Editing an Antibody Fv Against a Minor Capsid Protein

The target is the minor capsid protein from Lactobacillales, possibly one domain of it: MLKVDPKMLVDTIKYSEYQGTDDVYQEAKYAEPIIIDYVRIDRNQVFSRDATQTKVIAEAVIFCFASATDPLPEFKEQSLIIFDGKEYILQRVITNKEPFQNVIFNYELEVL

The starting binder is an antibody Fv with a heavy chain (HC) and a light chain (LC), each numbered sequentially from its first residue: VH: QVQLVQSGGGLVQPGGSLRVSCAASGFEIEFKVMDWVRQAPGKGFEWVGRSGDFRGGYTTEYAASVRGRFTISRHTSEDLLYLELNTVKTEDTAVYFCARGMRSTSSEDLRKHILDIWGQGTMVTVSS VL: DIQMTQSPSSVSASVGDRVIITCRASQGISKYLAWYQQKPGRAPRLLIYDASTLQSGVPSRFSGRGSGTEFTLTINSLQPEDFATYYCQQYYSLPLTFGGGTKVEIK

Computed backbone of the complex, before any changes:
Amino acid sequence: MLKVDPKMLVDTIKYSEYQGTDDVYQEAKYAEPIIIDYVRIDRNQVFSRDATQTKVIAEAVIFCFASATDPLPEFKEQSLIIFDGKEYILQRVITNKEPFQNVIFNYELEVL
Amino acid sequence: QVQLVQSGGGLVQPGGSLRVSCAASGFEIEFKVMDWVRQAPGKGFEWVGRSGDFRGGYTTEYAASVRGRFTISRHTSEDLLYLELNTVKTEDTAVYFCARGMRSTSSEDLRKHILDIWGQGTMVTVSS
Amino acid sequence: DIQMTQSPSSVSASVGDRVIITCRASQGISKYLAWYQQKPGRAPRLLIYDASTLQSGVPSRFSGRGSGTEFTLTINSLQPEDFATYYCQQYYSLPLTFGGGTKVEIK
Repeated sequence: MLKVDPKMLVDTIKYSEYQGTDDVYQEAKYAEPIIIDYVRIDRNQVFSRDATQTKVIAEAVIFCFASATDPLPEFKEQSLIIFDGKEYILQRVITNKEPFQNVIFNYELEVL
Repeated sequence: QVQLVQSGGGLVQPGGSLRVSCAASGFEIEFKVMDWVRQAPGKGFEWVGRSGDFRGGYTTEYAASVRGRFTISRHTSEDLLYLELNTVKTEDTAVYFCARGMRSTSSEDLRKHILDIWGQGTMVTVSS
Repeated sequence: DIQMTQSPSSVSASVGDRVIITCRASQGISKYLAWYQQKPGRAPRLLIYDASTLQSGVPSRFSGRGSGTEFTLTINSLQPEDFATYYCQQYYSLPLTFGGGTKVEIK
């Protein structure tokens, strides 16, 4: 099992899970926010590699570690991620496994 | 996967000392509050104490019944939790469980922890 | 300290029965209540936390309700593996405190 230095995991986020759309206005519905501790926020933007266009794919990436992040929900795309006083939409969840094992090591949450 | 495996325990005379160990696998105890809870034979549960996580400075809290006699400590690089029972009394006879604290999912409170994973328990018998 | 009072202390029931267990706190604990199942010689198993949230891997026949001082655990359609002792536990404040338990026995 890969060990994680706790000094790397100094950030806290809020997570509001996407619950579909409301019946009246077709607006997204969200569960009550939960607070998730021991994450790392990488605030560097992620860009497309299309040579004819530069497009921001993510404003930030949130690293969540199975051994450390508390709590660790099953992240759902289109959910809200809240930090730095702003709301972001979870675009993509990248799952990374431990070496030589079929066990989750971390998630990378790409947000816009 | 995630589990707590306990060791130690056994028979000890009143006034004696004993150490119980709890080994975590599948997670790092640095990031979790860790509790000790005991159950006397045929009885319910009594909370013994808590060791705080990294952000909480690993501070410890104890039940009044054991404060000053018991010590909770960690060996965080090895994911080990210890309970040292000192100056034991016959009423300390119980099965001792270690348990992992998971943060409550409530948005209102960061300090509420749910004991979600328990070790198998270790019997401590205090008898002459 | 917050005292937790469980009732009944025991229940005789048959497979298929609905069982309701009540837990009362000596002061308001909001939703910070968990329910555990314990079989003889075994560690407790978390069933429900935050009063009504089902722990992963727990069958949906278990449900929890309540807030403040009054809480219930319901087992819909009791199964053979559900014969055990059940405990409520508050985590509103330290020291953590447990109900006295409810033993669910085969009738």

Every structure and every change in binding described here was computed; none was measured in a laboratory.

The first variant carried two edits, R55F in CDR-H2 and R103Y in CDR-H3, both in the HC. When you put them into the binder, predicted affinity for the target falls, and by a large margin. In the parent sequence, HC Arg55 and HC Arg103 both formed salt bridges with the target's Asp37, and Arg55 also hydrogen-bonded to the target's Thr12. The variant's own pose was too uncertain to read. A likely reason is that two aromatic side chains left Asp37 without its positive partners. The parent sequence stayed as it was.

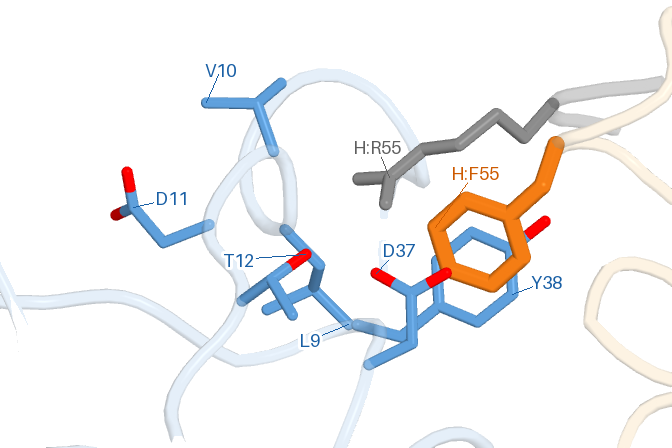
HC R55F, laid onto the earlier design's pose, near target residues Thr12, Asp37 and Tyr38, with the old side chain in gray, the new one in orange and the target in blue. Throughout, dashed lines are the polar contacts of just the one model drawn; only those that persist from model to model count as bonds in the text.

The next variant combined G26I and E28Y in CDR-H1 with T105M in CDR-H3, all in the HC. As far as binding the target goes, the set is predicted to be detrimental. HC Glu28 had been busy: its side chain paired with the target's Lys3 and hydrogen-bonded to Ser67 and to the backbone of Val4. HC Gly26 and HC Thr105 had made only slight contact. No dependable model of the new side chains emerged, but tyrosine cannot replace glutamate's negative charge beside Lys3, which may have contributed. The parent sequence was kept.

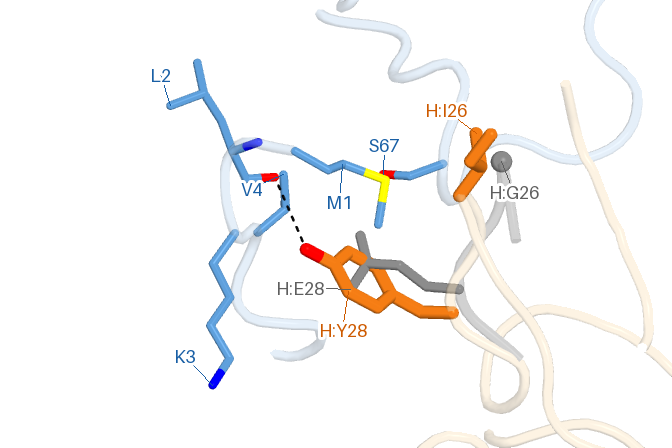
HC G26I and E28Y near target residues Lys3, Val4 and Ser67.

Then came F27E in CDR-H1, F54E in CDR-H2 and R103K in CDR-H3, again all in the HC. When they are introduced, the complex with the target is predicted to be far weaker. HC Phe54 had rested against the target's Pro6, while HC Phe27 had only grazed Met1 and Ser67. Lysine kept the positive charge at 103, so a plausible cause is the two acidic side chains replacing greasy ones, though the edits were not separated and the new contacts could not be resolved. The parent sequence did not change.

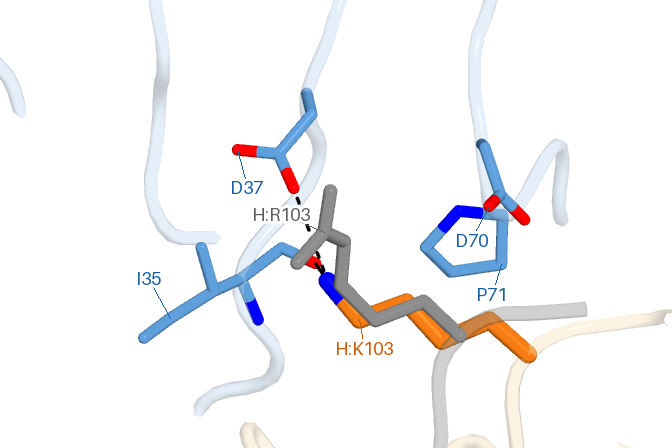
HC R103K near target residues Ile35, Asp37, Asp70 and Pro71.

F31W, in CDR-H1 of the HC, was tried alone. As a result of it, predicted affinity decreases sharply. HC Phe31 had sat among the target's Pro6, Leu9, Tyr38 and Ala68, a largely hydrophobic patch. Tryptophan is also aromatic but larger, so the simplest inference is that the space suits phenylalanine's size. The model gave no trustworthy view of the new ring. The parent sequence remained in place.

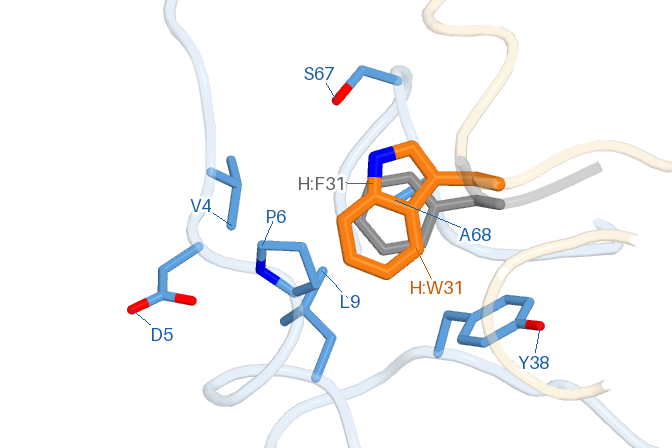
HC F31W near target residues Pro6, Leu9, Tyr38 and Ala68.

R103Q, in CDR-H3 of the HC, was another single edit. What it does, basically, is boost predicted binding, by a clear step. Arginine's salt bridge with the target's Asp37 was gone, but the glutamine side chain hydrogen-bonded to Asp37 and to the backbone of Ile35. The backbone hydrogen bond from HC residue 103 to Asp70 remained. Nearby, HC Arg111 gained a salt bridge with Asp37. Perhaps an uncharged polar side chain worked here because another arginine could answer the aspartate's charge. This variant became the new parent sequence.

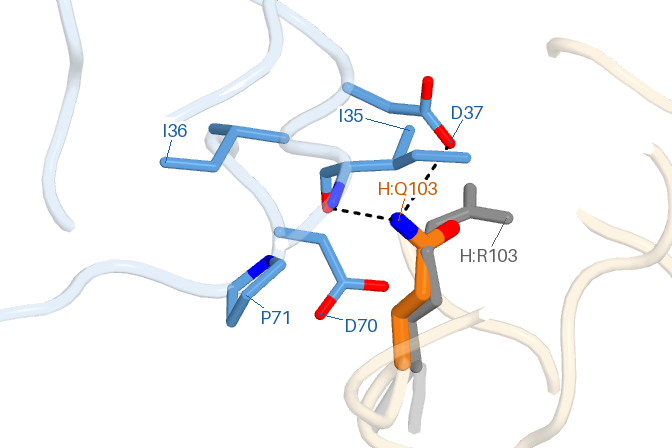
HC R103Q near target residues Ile35, Asp37, Asp70 and Pro71.

Next, F54M and R55G in CDR-H2 were joined by S107G in CDR-H3, all in the HC. With these in place, the binder is predicted to match the parent sequence. HC Met54 kept the packing against the target's Pro6 and Tyr38 that phenylalanine had provided. HC Gly55 lost the salt bridge with Asp37 but kept a backbone hydrogen bond to Tyr38. HC Ser107 had no steady contact to lose. HC Arg111 still paired with Asp37, which may have cushioned the loss at 55. With no gain, the edits were not carried forward.

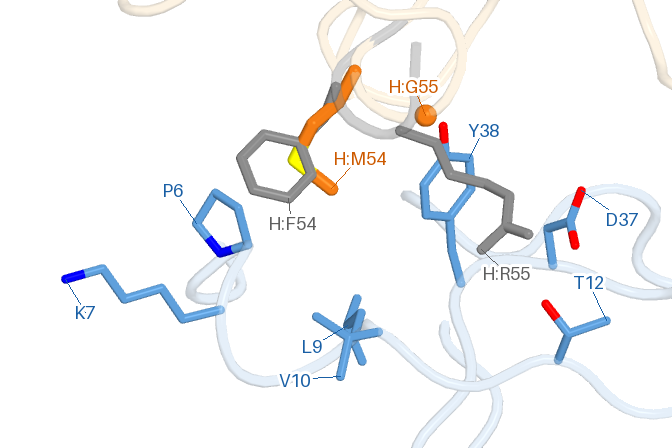
HC F54M and R55G near target residues Pro6, Thr12, Asp37 and Tyr38.

F31I and K32H, neighbors in CDR-H1 of the HC, came next. When you put this pair into the binder, predicted affinity for the target falls heavily. HC Phe31 had packed against Val4, Pro6, Leu9, Tyr38 and Ala68 of the target, and HC Lys32 had formed a salt bridge with the target's Asp70. The new arrangement could not be modelled with confidence. Loss of the aromatic ring and a weaker positive charge are both possible causes, and this pair cannot tell them apart. The parent sequence carried on.

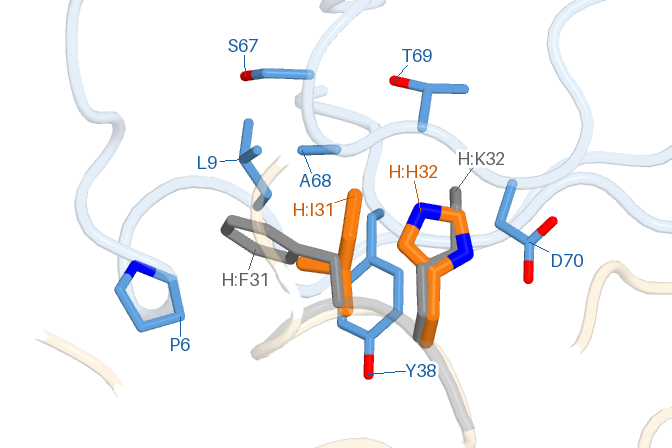
HC F31I and K32H, laid onto the earlier design's pose, near target residues Pro6, Tyr38, Ala68 and Asp70.

The following variant held E28Y in CDR-H1 with S106E and E108A in CDR-H3, all in the HC. As far as binding the target goes, this combination is predicted to be detrimental. This time the pose was readable. HC Tyr28 packed against Met1, Leu2, Lys3 and Ser67 of the target and hydrogen-bonded to the backbone of the first three, but the salt bridge from residue 28 to Lys3 was lost. HC Ala108 packed on Pro33, while HC Glu106 found no steady partner. One inference is that a bulky ring suits position 28 less well than a compact polar chain. The parent sequence was retained.

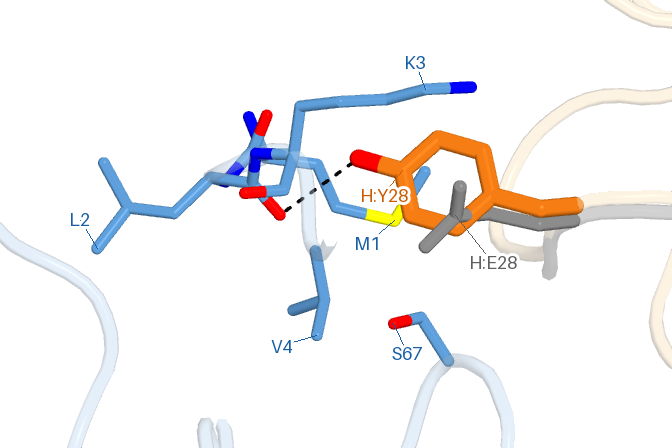
HC E28Y near target residues Met1, Leu2, Lys3 and Ser67.

F31I was then tested without any companion in the HC. When it is introduced, the complex with the target is predicted to be far weaker. The edit replaced the same phenylalanine packed among Pro6, Leu9, Tyr38 and Ala68 of the target, and again no reliable pose followed. Isoleucine is hydrophobic but not aromatic, so greasiness alone seems not to be enough here. The parent sequence held its place.

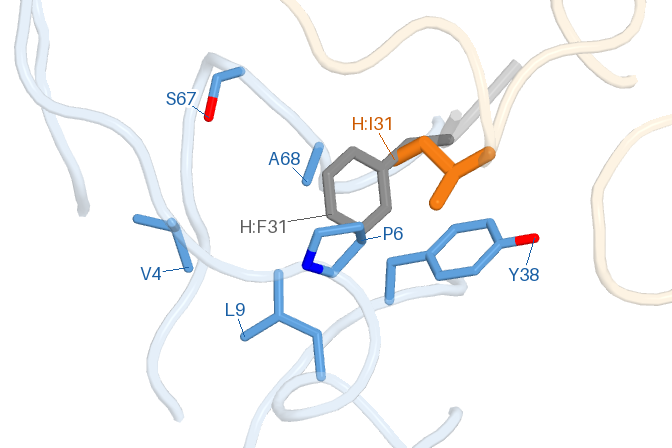
HC F31I near target residues Val4, Pro6, Leu9, Tyr38 and Ala68.

F31H in CDR-H1 was paired with R111Y in CDR-H3, both in the HC. As a result of these edits, predicted affinity decreases by a large amount. Histidine is smaller and more polar than phenylalanine, a doubtful match for the hydrophobic patch around the target's Leu9 and Ala68. Tyrosine at 111 also removed the positive charge that had paired with Asp37. Either change could have hurt, and the uncertain pose does not settle it. The parent sequence was left alone.

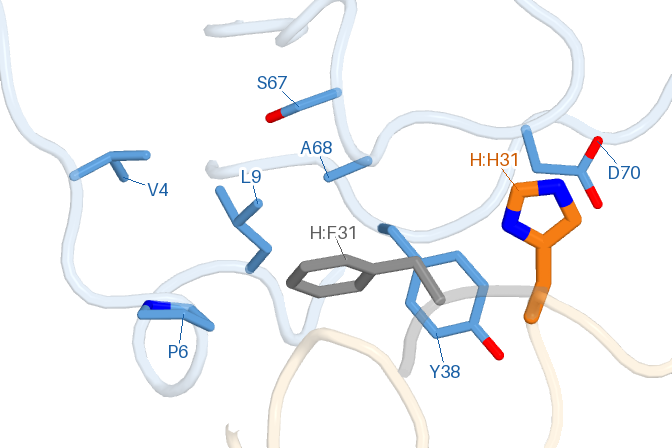
HC F31H near target residues Pro6, Leu9, Tyr38 and Ala68.

Another HC variant joined K32R in CDR-H1 with G101F and Q103L in CDR-H3. What the trio does, basically, is reduce predicted binding, and strongly. HC Gln103 had hydrogen-bonded through its side chain to the target's Asp37 and to the backbone of Ile35; leucine can do neither. Arginine preserved the charge at 32, while phenylalanine put a large ring where HC Gly101 had made only slight contact with Asp70. The lost polar side chain is a reasonable suspect, but not an isolated one, and the pose was unclear. The parent sequence persisted.

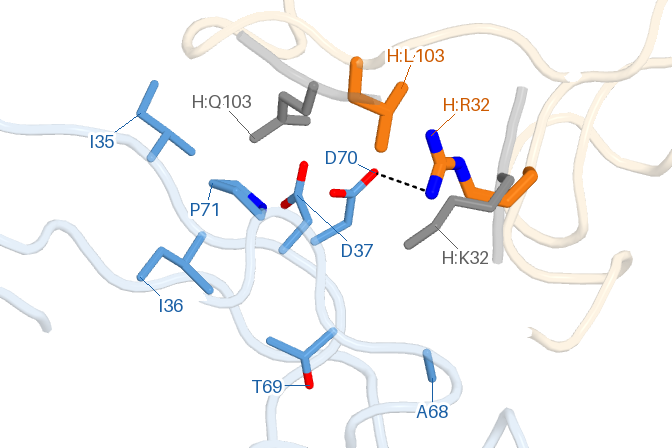
HC K32R and Q103L near target residues Ile35, Asp37, Asp70 and Pro71.

F54L and Y58F, both in CDR-H2 of the HC, were made together. With them in place, the binder is predicted to outperform the parent sequence by a clear step. HC Leu54 gave up contact with the target's Pro6 but still packed on Tyr38, to which its backbone now hydrogen-bonded. HC residue 58 had no steady target contact before or after. Leucine's compact hydrophobic side chain may suit the surface by Tyr38, although the contacts alone do not account for the gain. Both edits entered the new parent sequence.

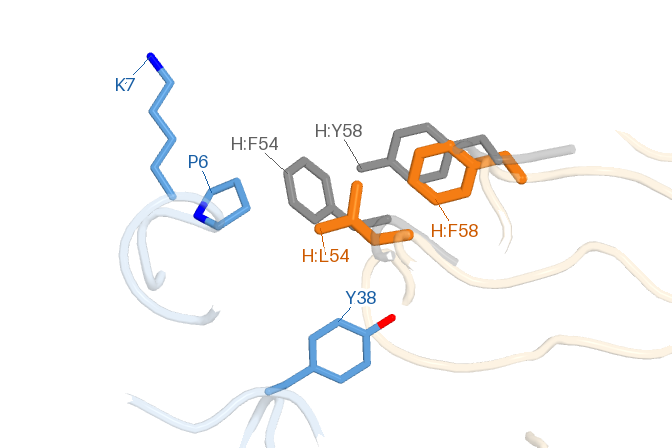
HC F54L and Y58F near target residues Pro6, Lys7 and Tyr38.

R55Y in CDR-H2 and R111L in CDR-H3 were the next HC edits. When you put them into the binder, predicted affinity for the target falls dramatically. Both arginines had formed salt bridges with the target's Asp37, and neither replacement carries a charge. Losing both positive partners at once is the likely reason, though no sound pose was available to confirm it. The parent sequence stood.

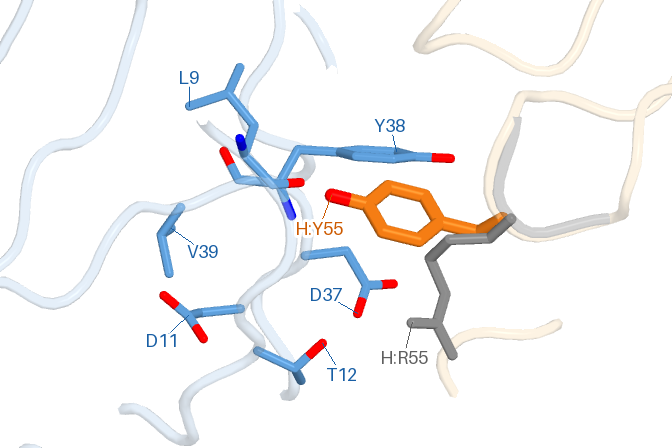
HC R55Y, laid onto the earlier design's pose, near target residues Thr12, Asp37 and Tyr38.

E30M in CDR-H1 and T105V in CDR-H3 followed, both in the HC. As far as binding the target goes, the pair is predicted to be detrimental. Yet HC Met30 still packed on the target's Pro6, as glutamate had, and HC Val105 touched Ile34 more firmly than threonine did. The contacts do not explain the drop. The parent sequence was unchanged.

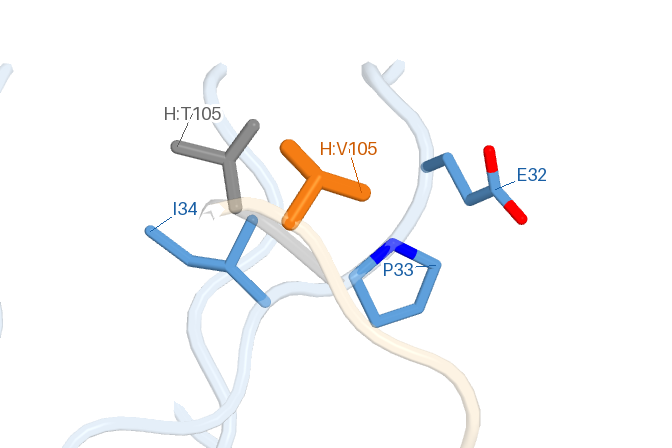
HC T105V near target residues Glu32, Pro33 and Ile34.

Three HC edits then arrived together: E28Q in CDR-H1, R55K in CDR-H2 and L110E in CDR-H3. When they are introduced, the complex with the target is predicted to be much tighter. HC Gln28 kept the hydrogen bonds to Ser67 and to the backbone of Val4. HC Lys55 kept the salt bridge with Asp37 and added a hydrogen bond to Thr12. HC residue 110 had no steady target contact either way. The added bond at 55 may have helped, but no single edit can be credited. All three were carried into the new parent sequence.

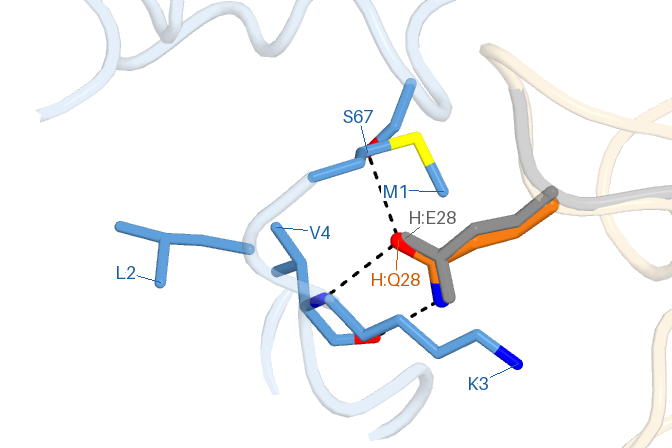
HC E28Q near target residues Lys3, Val4 and Ser67.

F31I was made once more in the HC, now on this newer background. As a result of it, predicted affinity decreases greatly. The pose could be read this time: isoleucine still packed on the target's Pro6, Tyr38 and Ala68, but contact with Leu9 was gone. HC Gln28 also shifted, losing its backbone-to-backbone hydrogen bond with Ser67. The loss fits a site that needs an aromatic ring of phenylalanine's size. The parent sequence was therefore the last one standing.

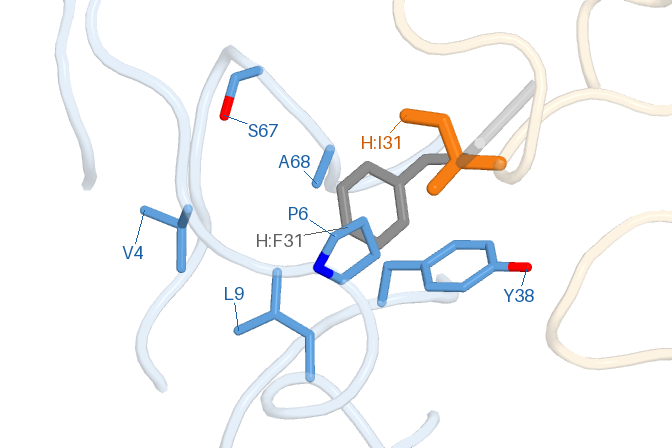
HC F31I near target residues Pro6, Leu9, Tyr38 and Ala68.

The best design overall was the variant that brought in E28Q, R55K and L110E, on top of R103Q, F54L and Y58F. It is predicted to bind far better than the starting design: VH: QVQLVQSGGGLVQPGGSLRVSCAASGFQIEFKVMDWVRQAPGKGFEWVGRSGDLKGGFTTEYAASVRGRFTISRHTSEDLLYLELNTVKTEDTAVYFCARGMQSTSSEDERKHILDIWGQGTMVTVSS VL: DIQMTQSPSSVSASVGDRVIITCRASQGISKYLAWYQQKPGRAPRLLIYDASTLQSGVPSRFSGRGSGTEFTLTINSLQPEDFATYYCQQYYSLPLTFGGGTKVEIK

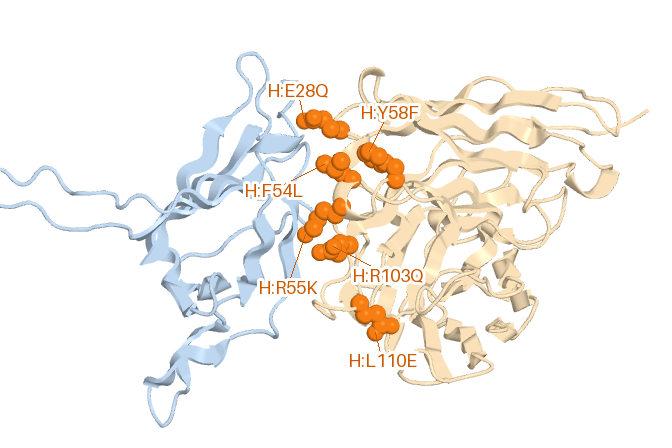
The whole final complex, with the target in pale blue, the binder in pale orange and the side chains that differ from the start as orange spheres.

What the predictions favor is a heavy-chain interface built around a few positions. The clearest is HC 31, which calls for phenylalanine: tryptophan and isoleucine each failed alone, and histidine failed in company. Opposite the target's Asp37, keep positive charge at HC 55 and 111. Glycine at 55 was tolerated while Arg111 remained, but variants that removed two positive partners fared very badly. At HC 103, glutamine is favored for its hydrogen bonds; leucine, tyrosine and lysine appeared only in losing combinations. At HC 28, a compact polar side chain looks safer than tyrosine, and at HC 54 a hydrophobic one looks safer than glutamate, though those edits always had companions. HC Lys32 pairs with Asp70 and is best left alone, since its replacements were never tested separately. Above all, avoid disturbing the aromatic contact at 31 or stripping the charges that face Asp37.